Redesigning a minibinder against a thioesterase domain-containing protein

The target is a thioesterase domain-containing protein from Methylobacteriaceae.

Target sequence: MTDEERTAFPEGWEAFTDPGFIAHVGPVYHRTVEGTKAFAFRTDERHGNLVGIVHGGMLLTFADRALSIVVRDACDGARAVTIEMSSQFVGAAQIGDLIETVPEIVRKTASLVFVRGTLTSGGRPLAAVTGIWKVLRDKPGDKS

Starting binder: SKEEKLEELTAQAAAIAKADIKQAYLILLLESDDDDEISISFDISVEDDSVTAEGVVENSKEVVDITVTHDLDNNLDVTLDIKDKDN

Here is the predicted structure of the unmutated complex.
Amino acid sequence: MTDEERTAFPEGWEAFTDPGFIAHVGPVYHRTVEGTKAFAFRTDERHGNLVGIVHGGMLLTFADRALSIVVRDACDGARAVTIEMSSQFVGAAQIGDLIETVPEIVRKTASLVFVRGTLTSGGRPLAAVTGIWKVLRDKPGDKS
Amino acid sequence: SKEEKLEELTAQAAAIAKADIKQAYLILLLESDDDDEISISFDISVEDDSVTAEGVVENSKEVVDITVTHDLDNNLDVTLDIKDKDN
């Protein structure tokens, strides 16, 4: 019996899986409530360190994916790359926790997007995250 | 101890506020005219059961208010509010 058979993801969430790194550590889930996109994932043994709590790097990986999606949505699907992320870890995440975030756009400039989010489990704060993305929007035809 | 926990909360609140202050400063810097000035203020209040870090970043056009409150019951509240001065 696998750990996946013992835990179920809550109803109303849709899974997505990117190729590469997220395929190894995911899936990551999303849902939209009143136009606001929320993200979640369930932790398991793959995410634990030797003492059995979730690696801070996995929390940052989840945040990077969640924030990047909100950035791309705000930019009409344009490609965007991470320039900076900061995370302040304020609580330990346990294996089996459902971890959630609702990213917020702070400001969008001509080529940069400033975004933030708090990672929680059951209302318990785990990390505060900020980030800056650069939009790769090339419009050479704008002059014509 | 309670004192040790409050030290931890103080460090966490300061670190969170600093990250939001950095974002606010960069936003205002990129939007400011060459002769516009940016001011930053930062305060931490330590109460009996909670810590509050407050930041204000502003130029001639906008004010960004940042508040981080973290208490001994592990309640964390982080706000960043941007307002136009001419509203």
């Amino acid at each position: 019996m696998t750990d996946e058979e013992r835990t179920a993801f809550p109803e109303g969430w849709e899974a997505f899986t990117d190729p590469g790194f997220i395929a190894h550590v995911g899936p990551v889930y999303h849902r939209t409530v009143e136009g606001t996109k929320a993200f979640a994932f369930r932790t398991d043994e793959r995410h634990g360190n030797l003492v059995g709590i979730v690696h801070g790097g996995m929390l940052l990986t989840f945040a990077d994916r969640a924030l990047s999606i909100v950035v791309r949505d705000a930019c009409d699907g344009a490609r965007a790359v991470t320039i900076e992320m900061s995370s302040q870890f304020v609580g330990a995440a346990q294996i089996g926790d459902l971890i959630e975030t609702v990213p917020e756009i702070v400001r969008k400039t001509a080529s940069l997007v400033f975004v933030r989010g708090t990672l929680t489990s059951g209302g318990r704060p785990l990390a505060a995250v900020t980030g800056i993305w650069k939009v790769l929007r090339d419009k050479p035809g704008d002059k014509s | 101890s309670k004192e040790e926990k409050l030290e931890e909360l103080t460090a966490q609140a300061a670190a969170i506020a600093k990250a939001d202050i950095k974002q606010a400063y960069l936003i205002l810097l990129l939007e400011s005219d060459d002769d516009d000035e940016i001011s930053i203020s930062f305060d931490i209040s330590v109460e009996d059961d909670s810590v509050t870090a407050e930041g204000v970043v502003e130029n001639s056009k906008e004010v960004v208010d940042i508040t981080v409150t973290h208490d001994l019951d592990n309640n964390l509240d982080v706000t960043l509010d941007i307002k136009d001065k001419d509203n």

Every structure and every effect on binding described here is a model's prediction, not a measurement.

1. The binder's Ile27, in helix 1, rests against the target's Arg107 and Phe114. What does the replacement I27M do? The design is predicted to bind better and becomes the baseline. Met27 keeps both partners and also reaches target Val106, probably because its unbranched side chain extends farther. Other contacts shift too: binder Gln12 gains a hydrogen bond to the backbone of target Val90, while binder Lys22 loses its salt bridge to target Glu84.

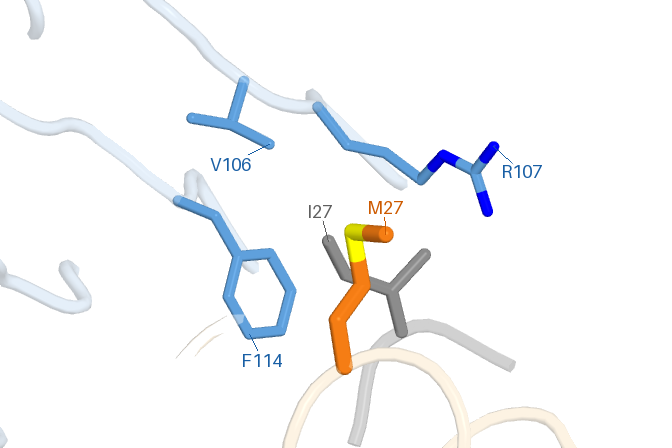
I27M, with the old side chain in gray, the new one in orange, and target Val106, Arg107 and Phe114 in blue. Throughout, dashed lines are the polar contacts of just the one model drawn; the text counts only contacts that most of the models share.

2. Binder Glu31, in helix 1, lies against target Arg107 and forms a salt bridge with it, while binder Ile82, in strand 4, grazes target Val106 and Arg107. How do E31V and I82G fare together? Computed binding goes down sharply, and the baseline stays. Neither new residue holds a steady target contact. The lost charge pair is a plausible cause, but glycine may also loosen the strand, and the effects cannot be separated.

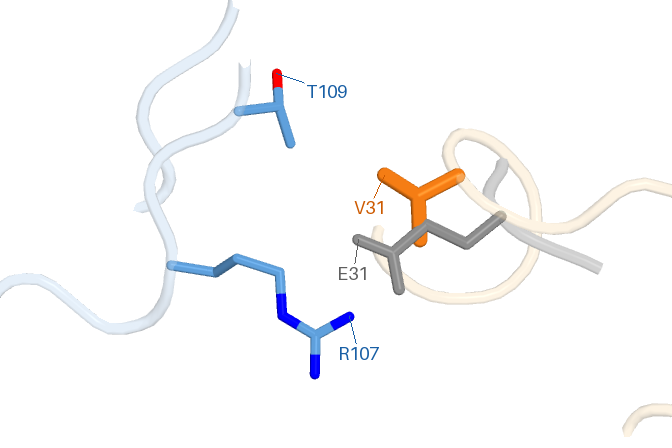
E31V beside target Arg107 and Thr109.

3. In helix 1, binder Gln12 touches target Val90 and Pro125 and hydrogen-bonds to the Val90 backbone. What follows from Q12Y? The design ranks worse and is set aside. Tyr12 still meets Val90, but without the hydrogen bond or the Pro125 contact, and binder Ile16 moves from target Pro125 to Gln88. The bulky ring may change how the helix sits.

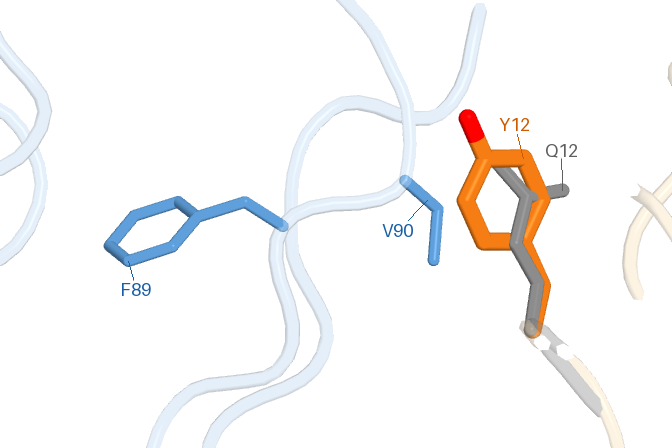
Q12Y near target Phe89 and Val90, with the old binder laid onto the new pose.

4. Binder Gln23, in helix 1, sits against target Phe114 and Thr130 and hydrogen-bonds to the backbone of Val115 and Gly131. What happens with Q23Y? The result is a large predicted loss, so the replacement is dropped. The model cannot place this binder with confidence, which leaves no new contacts to interpret. One possibility is that a rigid aromatic ring is too large for the space against the target's strands.

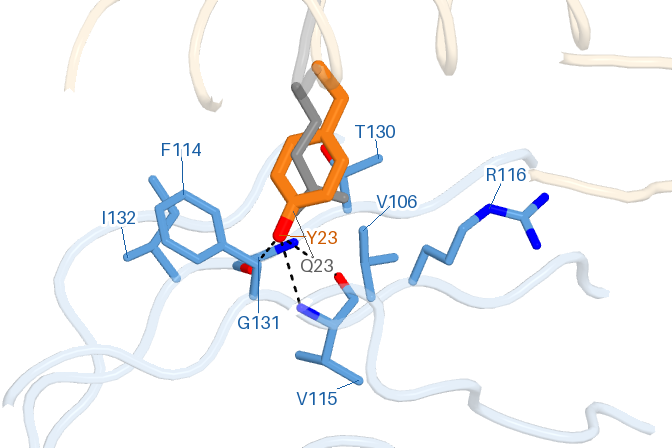
Q23Y among target residues including Phe114, Val115, Thr130 and Gly131.

5. From strand 3, binder Glu62 makes a salt bridge to target Arg107. Does E62D, which keeps the charge on a shorter side chain, change anything? This design is predicted to bind worse, and Glu62 stays. Asp62 still pairs with Arg107, so the contacts do not explain the loss. Glutamate's extra reach may allow a more relaxed geometry.

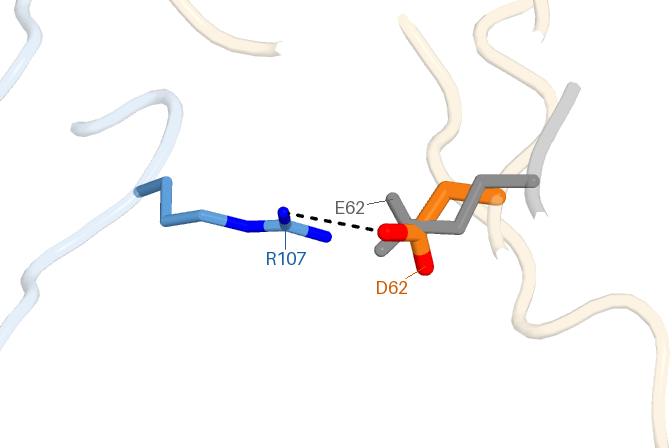
E62D next to target Arg107.

6. Binder Ile16, in helix 1, lies on target Pro125 and Ala128. How does I16T compare? It ranks far worse and is not kept. Thr16 leaves both partners for target Gln88, binder His70 slips from target Pro125 to Val90, and binder Gln12 loses its hydrogen bond. A smaller, polar side chain probably covers this nonpolar patch poorly, letting the binder shift.

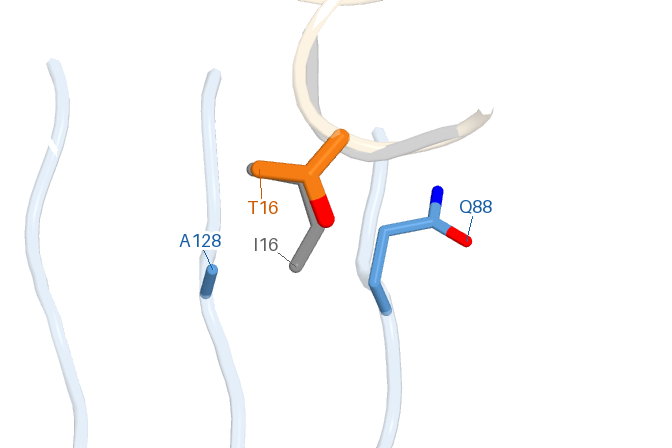
I16T near target Gln88 and Ala128, with the old binder laid onto the new pose.

7. Binder Leu76, in strand 4, touches target Pro125. What does the larger side chain of L76F bring? Computed binding is about the same, and the baseline keeps leucine. Phe76 spreads across target Thr118, Thr120 and Pro125, and binder Ile16 picks up target Val90. The wider contact apparently adds little, perhaps because the partly polar threonines offer a ring only modest packing.

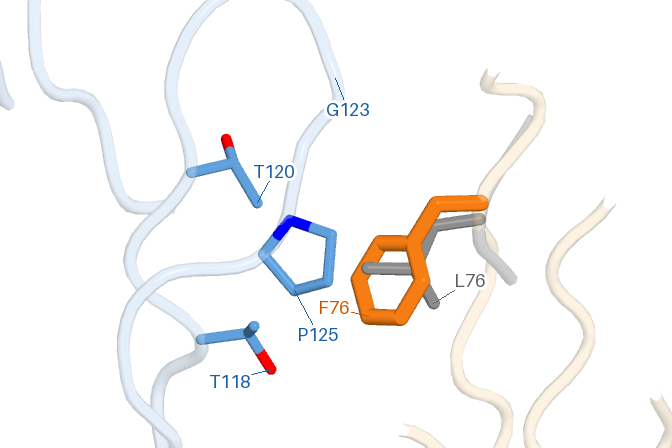
L76F with target Thr118, Thr120, Gly123 and Pro125.

8. In helix 1, binder Leu26 leans on target Ile132. What is the effect of introducing a positive charge with L26K? There is a predicted gain, and this design becomes the baseline, carrying I27M and L26K. Lys26 lies along target Glu84 and forms a salt bridge with it. Lysine likely suits the spot because its hydrocarbon stem can still pack while its tip meets an acidic neighbor that leucine cannot pair with.

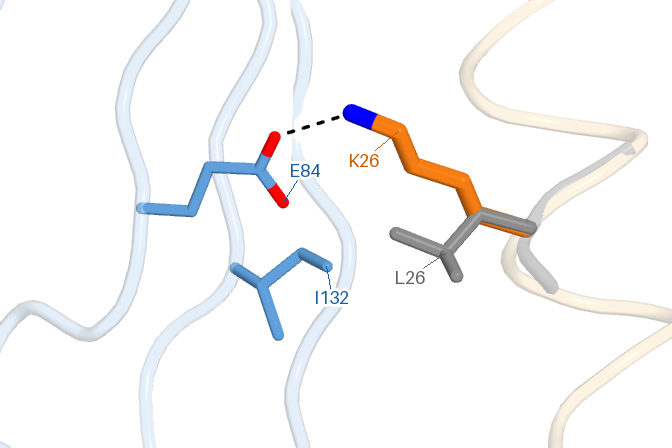
L26K beside target Glu84 and Ile132.

9. Binder His70, in strand 3, rests on target Pro125. How does exchanging one ring for another through H70F turn out? The ranking hardly moves, so His70 remains. Phe70 touches the same proline, which suggests that either flat ring serves and that histidine's polar nitrogens contribute little here.

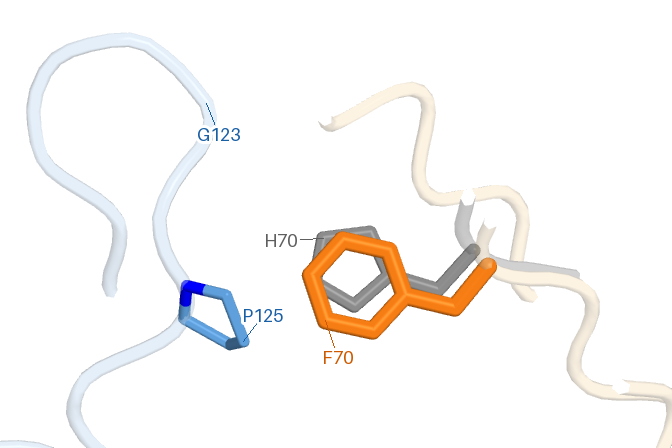
H70F near target Gly123 and Pro125.

10. Binder Leu30, in helix 1, contacts target Phe114. What comes of L30F? The design is predicted to bind about as well as the baseline and is not adopted. Phe30 settles against target Leu112 instead of Phe114. One hydrophobic contact seems to be traded for another of similar value.

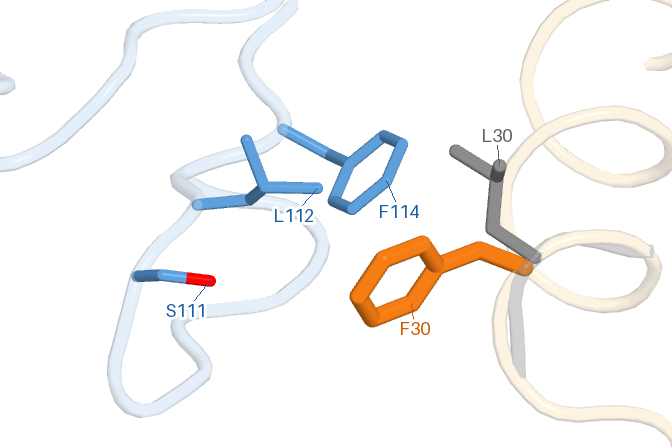
L30F with target Ser111, Leu112 and Phe114.

11. Binder Gln23, in helix 1, touches target Phe114 and Thr130 and hydrogen-bonds to the Val115 and Gly131 backbone. Binder Leu80, in strand 4, lies against target Val106 and Arg116. What do Q23L and L80I do together? By the model, the design is more likely to bind, and both replacements join the baseline. Leu23 gives up the hydrogen bonds, keeps Phe114 and Thr130, and adds Val106, while Ile80 has the same partners as before. This suggests that the site around position 23 accepts a medium-sized nonpolar side chain, and that tyrosine's difficulty was bulk more than lost hydrogen bonds. Neither replacement is tested alone, so the credit belongs to the pair.

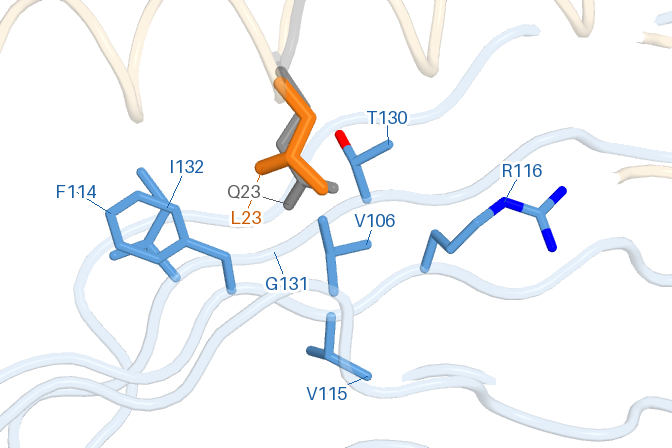
Q23L among target residues including Val106, Phe114 and Thr130.

12. Binder Met27, in helix 1, spans target Val106, Arg107 and Phe114. Where does M27V leave the design? It is predicted to bind far worse, and methionine stays. Val27 holds Arg107 and Phe114 but misses Val106, and farther along the helix, binder Gln12 and Ile16 come off target Pro125. Isoleucine also missed Val106, so side chains that branch close to the backbone appear to lack the reach this position needs.

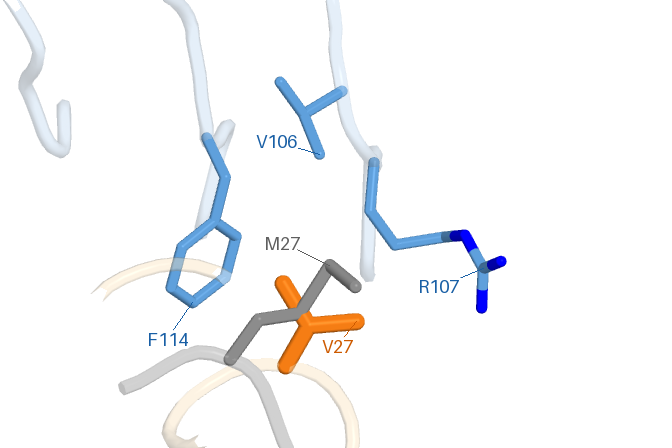
M27V with target Val106, Arg107 and Phe114.

13. Binder Asp35 sits in a loop and has no lasting contact with the target. Does D35G matter? Computed binding is essentially unchanged, and the baseline stands. Gly35 finds no steady partner either, so the lost charge and added flexibility are probably too far from the interface to count.

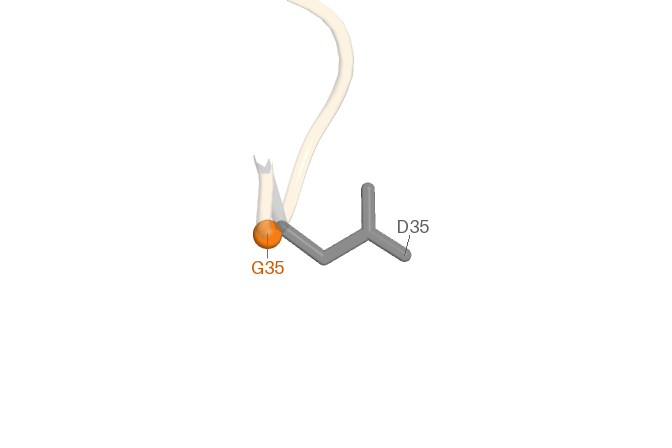
D35G, with no target residue close enough to draw.

14. In strand 4, binder Asn74 touches Gly123 in a target loop. What does adding a negative charge with N74D do? The design ranks about level with the baseline, which keeps Asn74. Asp74 now lies against target Arg124, but no salt bridge is seen. Merely bringing opposite charges near each other seems insufficient here.

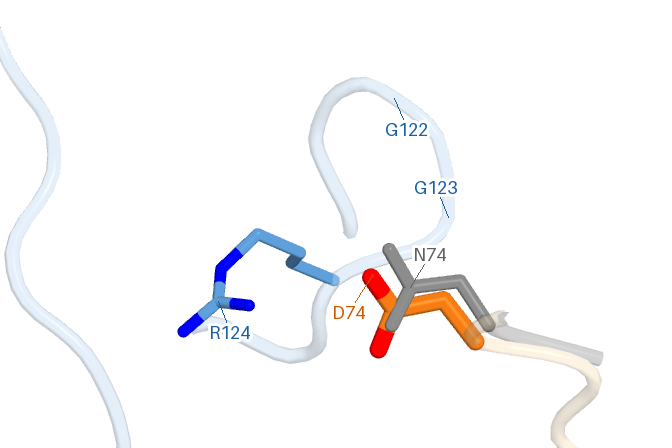
N74D near target Gly122, Gly123 and Arg124.

15. Binder Glu54, in strand 2, has no regular partner on the target. How does E54T fare? There is no clear predicted gain or loss, and the replacement is left out. Thr54 also stays out of steady contact. Threonine generally suits strands, but any benefit to the fold does not show in computed binding.

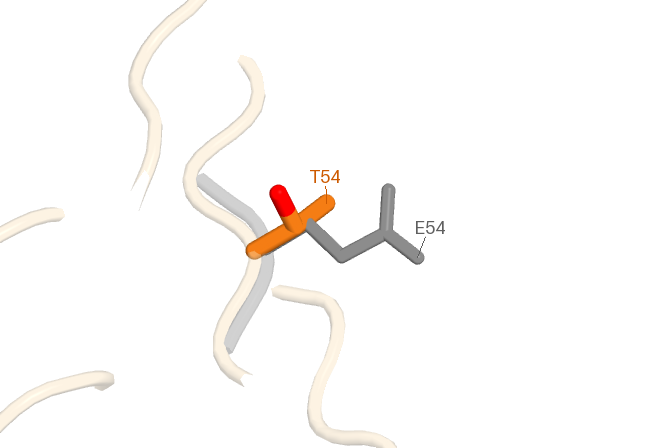
E54T, with no target residue near enough to show.

16. In helix 1, binder Ala15 brushes target Gln88 and Val90, and binder Ala19 only just reaches target Gln88, Ala128 and Thr130. What happens when A15T and A19L enlarge both? By the model, the design is about as likely to bind as before, and neither replacement is carried forward. Thr15 sits more firmly on Gln88 and Val90, Leu19 covers target Ser86 through Gln88 and Ala128 through Thr130, and binder Leu23 gains target Ile132. The contacts do not explain why this broader footprint brings no gain, and the replacements could be offsetting each other.

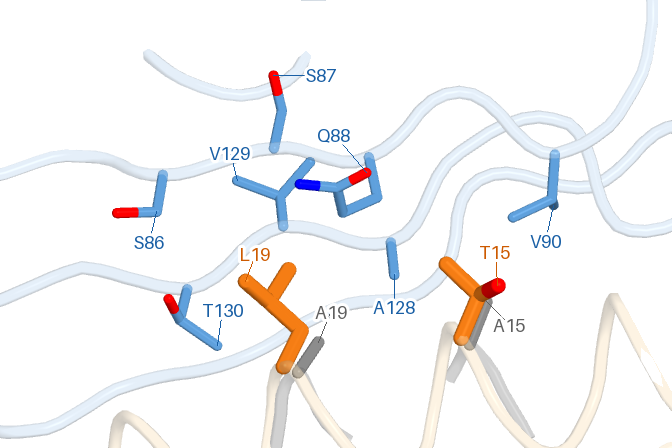
A15T and A19L with target residues including Gln88, Val90, Ala128 and Thr130.

17. Binder Ser45, in strand 1, makes no persistent target contact. What is the effect of S45E? The design ranks about the same, so serine stays. Glu45 does not engage the target either, and its charge presumably lies too far from the target's arginines to help.

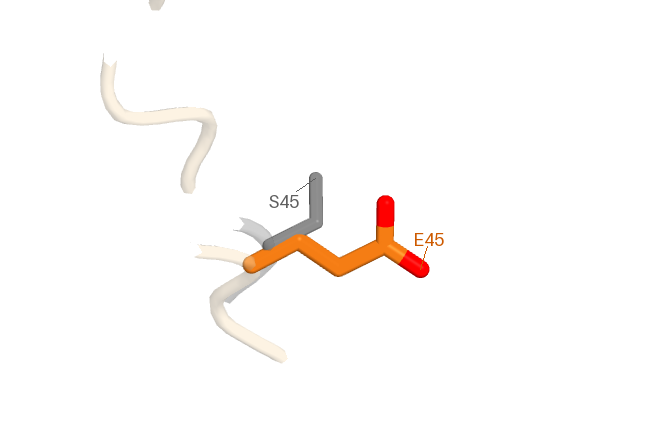
S45E, with no target residue within drawing range.

18. Binder Asp20, in helix 1, presses against target Arg116 and forms a salt bridge with it. What does removing the charge with D20N do? Computed binding stays about level, and the baseline keeps Asp20. Asn20 loses the salt bridge and only skims target Arg116 and Thr130. The charge pair may be worth little overall, since the cost of stripping water from charged groups can cancel their attraction.

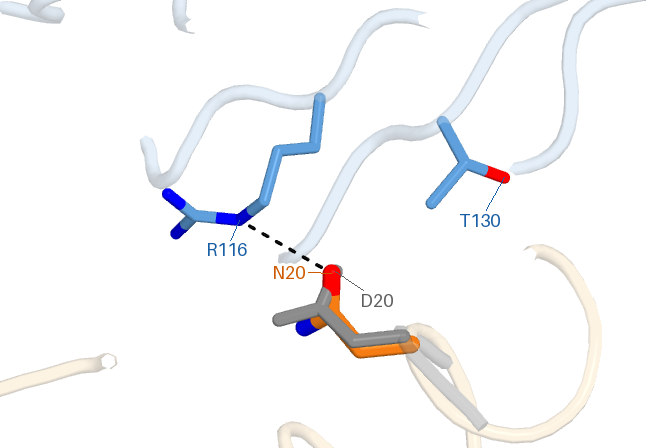
D20N beside target Arg116 and Thr130.

The best design overall is design 11, which carries Q23L, L26K, M27 from the earlier I27M, and L80I. It is predicted to bind far better than the starting binder, and the model is confident in its interface.

Final binder: SKEEKLEELTAQAAAIAKADIKLAYKMLLLESDDDDEISISFDISVEDDSVTAEGVVENSKEVVDITVTHDLDNNLDVTIDIKDKDN

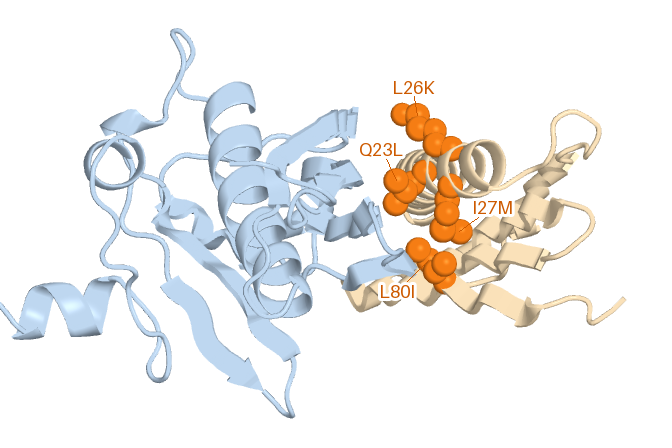
The whole final complex, with the target in pale blue, the binder in pale orange, and side chains that differ from the start as orange spheres.

The predictions favor a binder whose helix 1 lays nonpolar side chains along the target's strands. Binder position 27 does best with long, flexible methionine, which reaches target Val106 as well as Arg107 and Phe114. Position 16 favors hydrophobic isoleucine over threonine against target Pro125 and Ala128. Binder Leu23 and Ile80 are favored as a pair around target Val106, while positions 30, 70 and 76 accept phenylalanine without gaining from it.

Around this core, the predictions favor particular charge pairs: binder Lys26 with target Glu84, and glutamate rather than aspartate at binder position 62 with target Arg107. Binder Glu31 also pairs with Arg107 and is worth keeping along with Ile82, although their separate contributions are unknown. The charge on binder Asp20 appears dispensable.

The predictions argue against tyrosine at binder positions 12 and 23, against short, branched side chains such as Thr16 and Val27, and against trimming positions 31 and 82 together. They show no benefit from enlarging positions 15 and 19 together, or from the replacements tried away from the interface.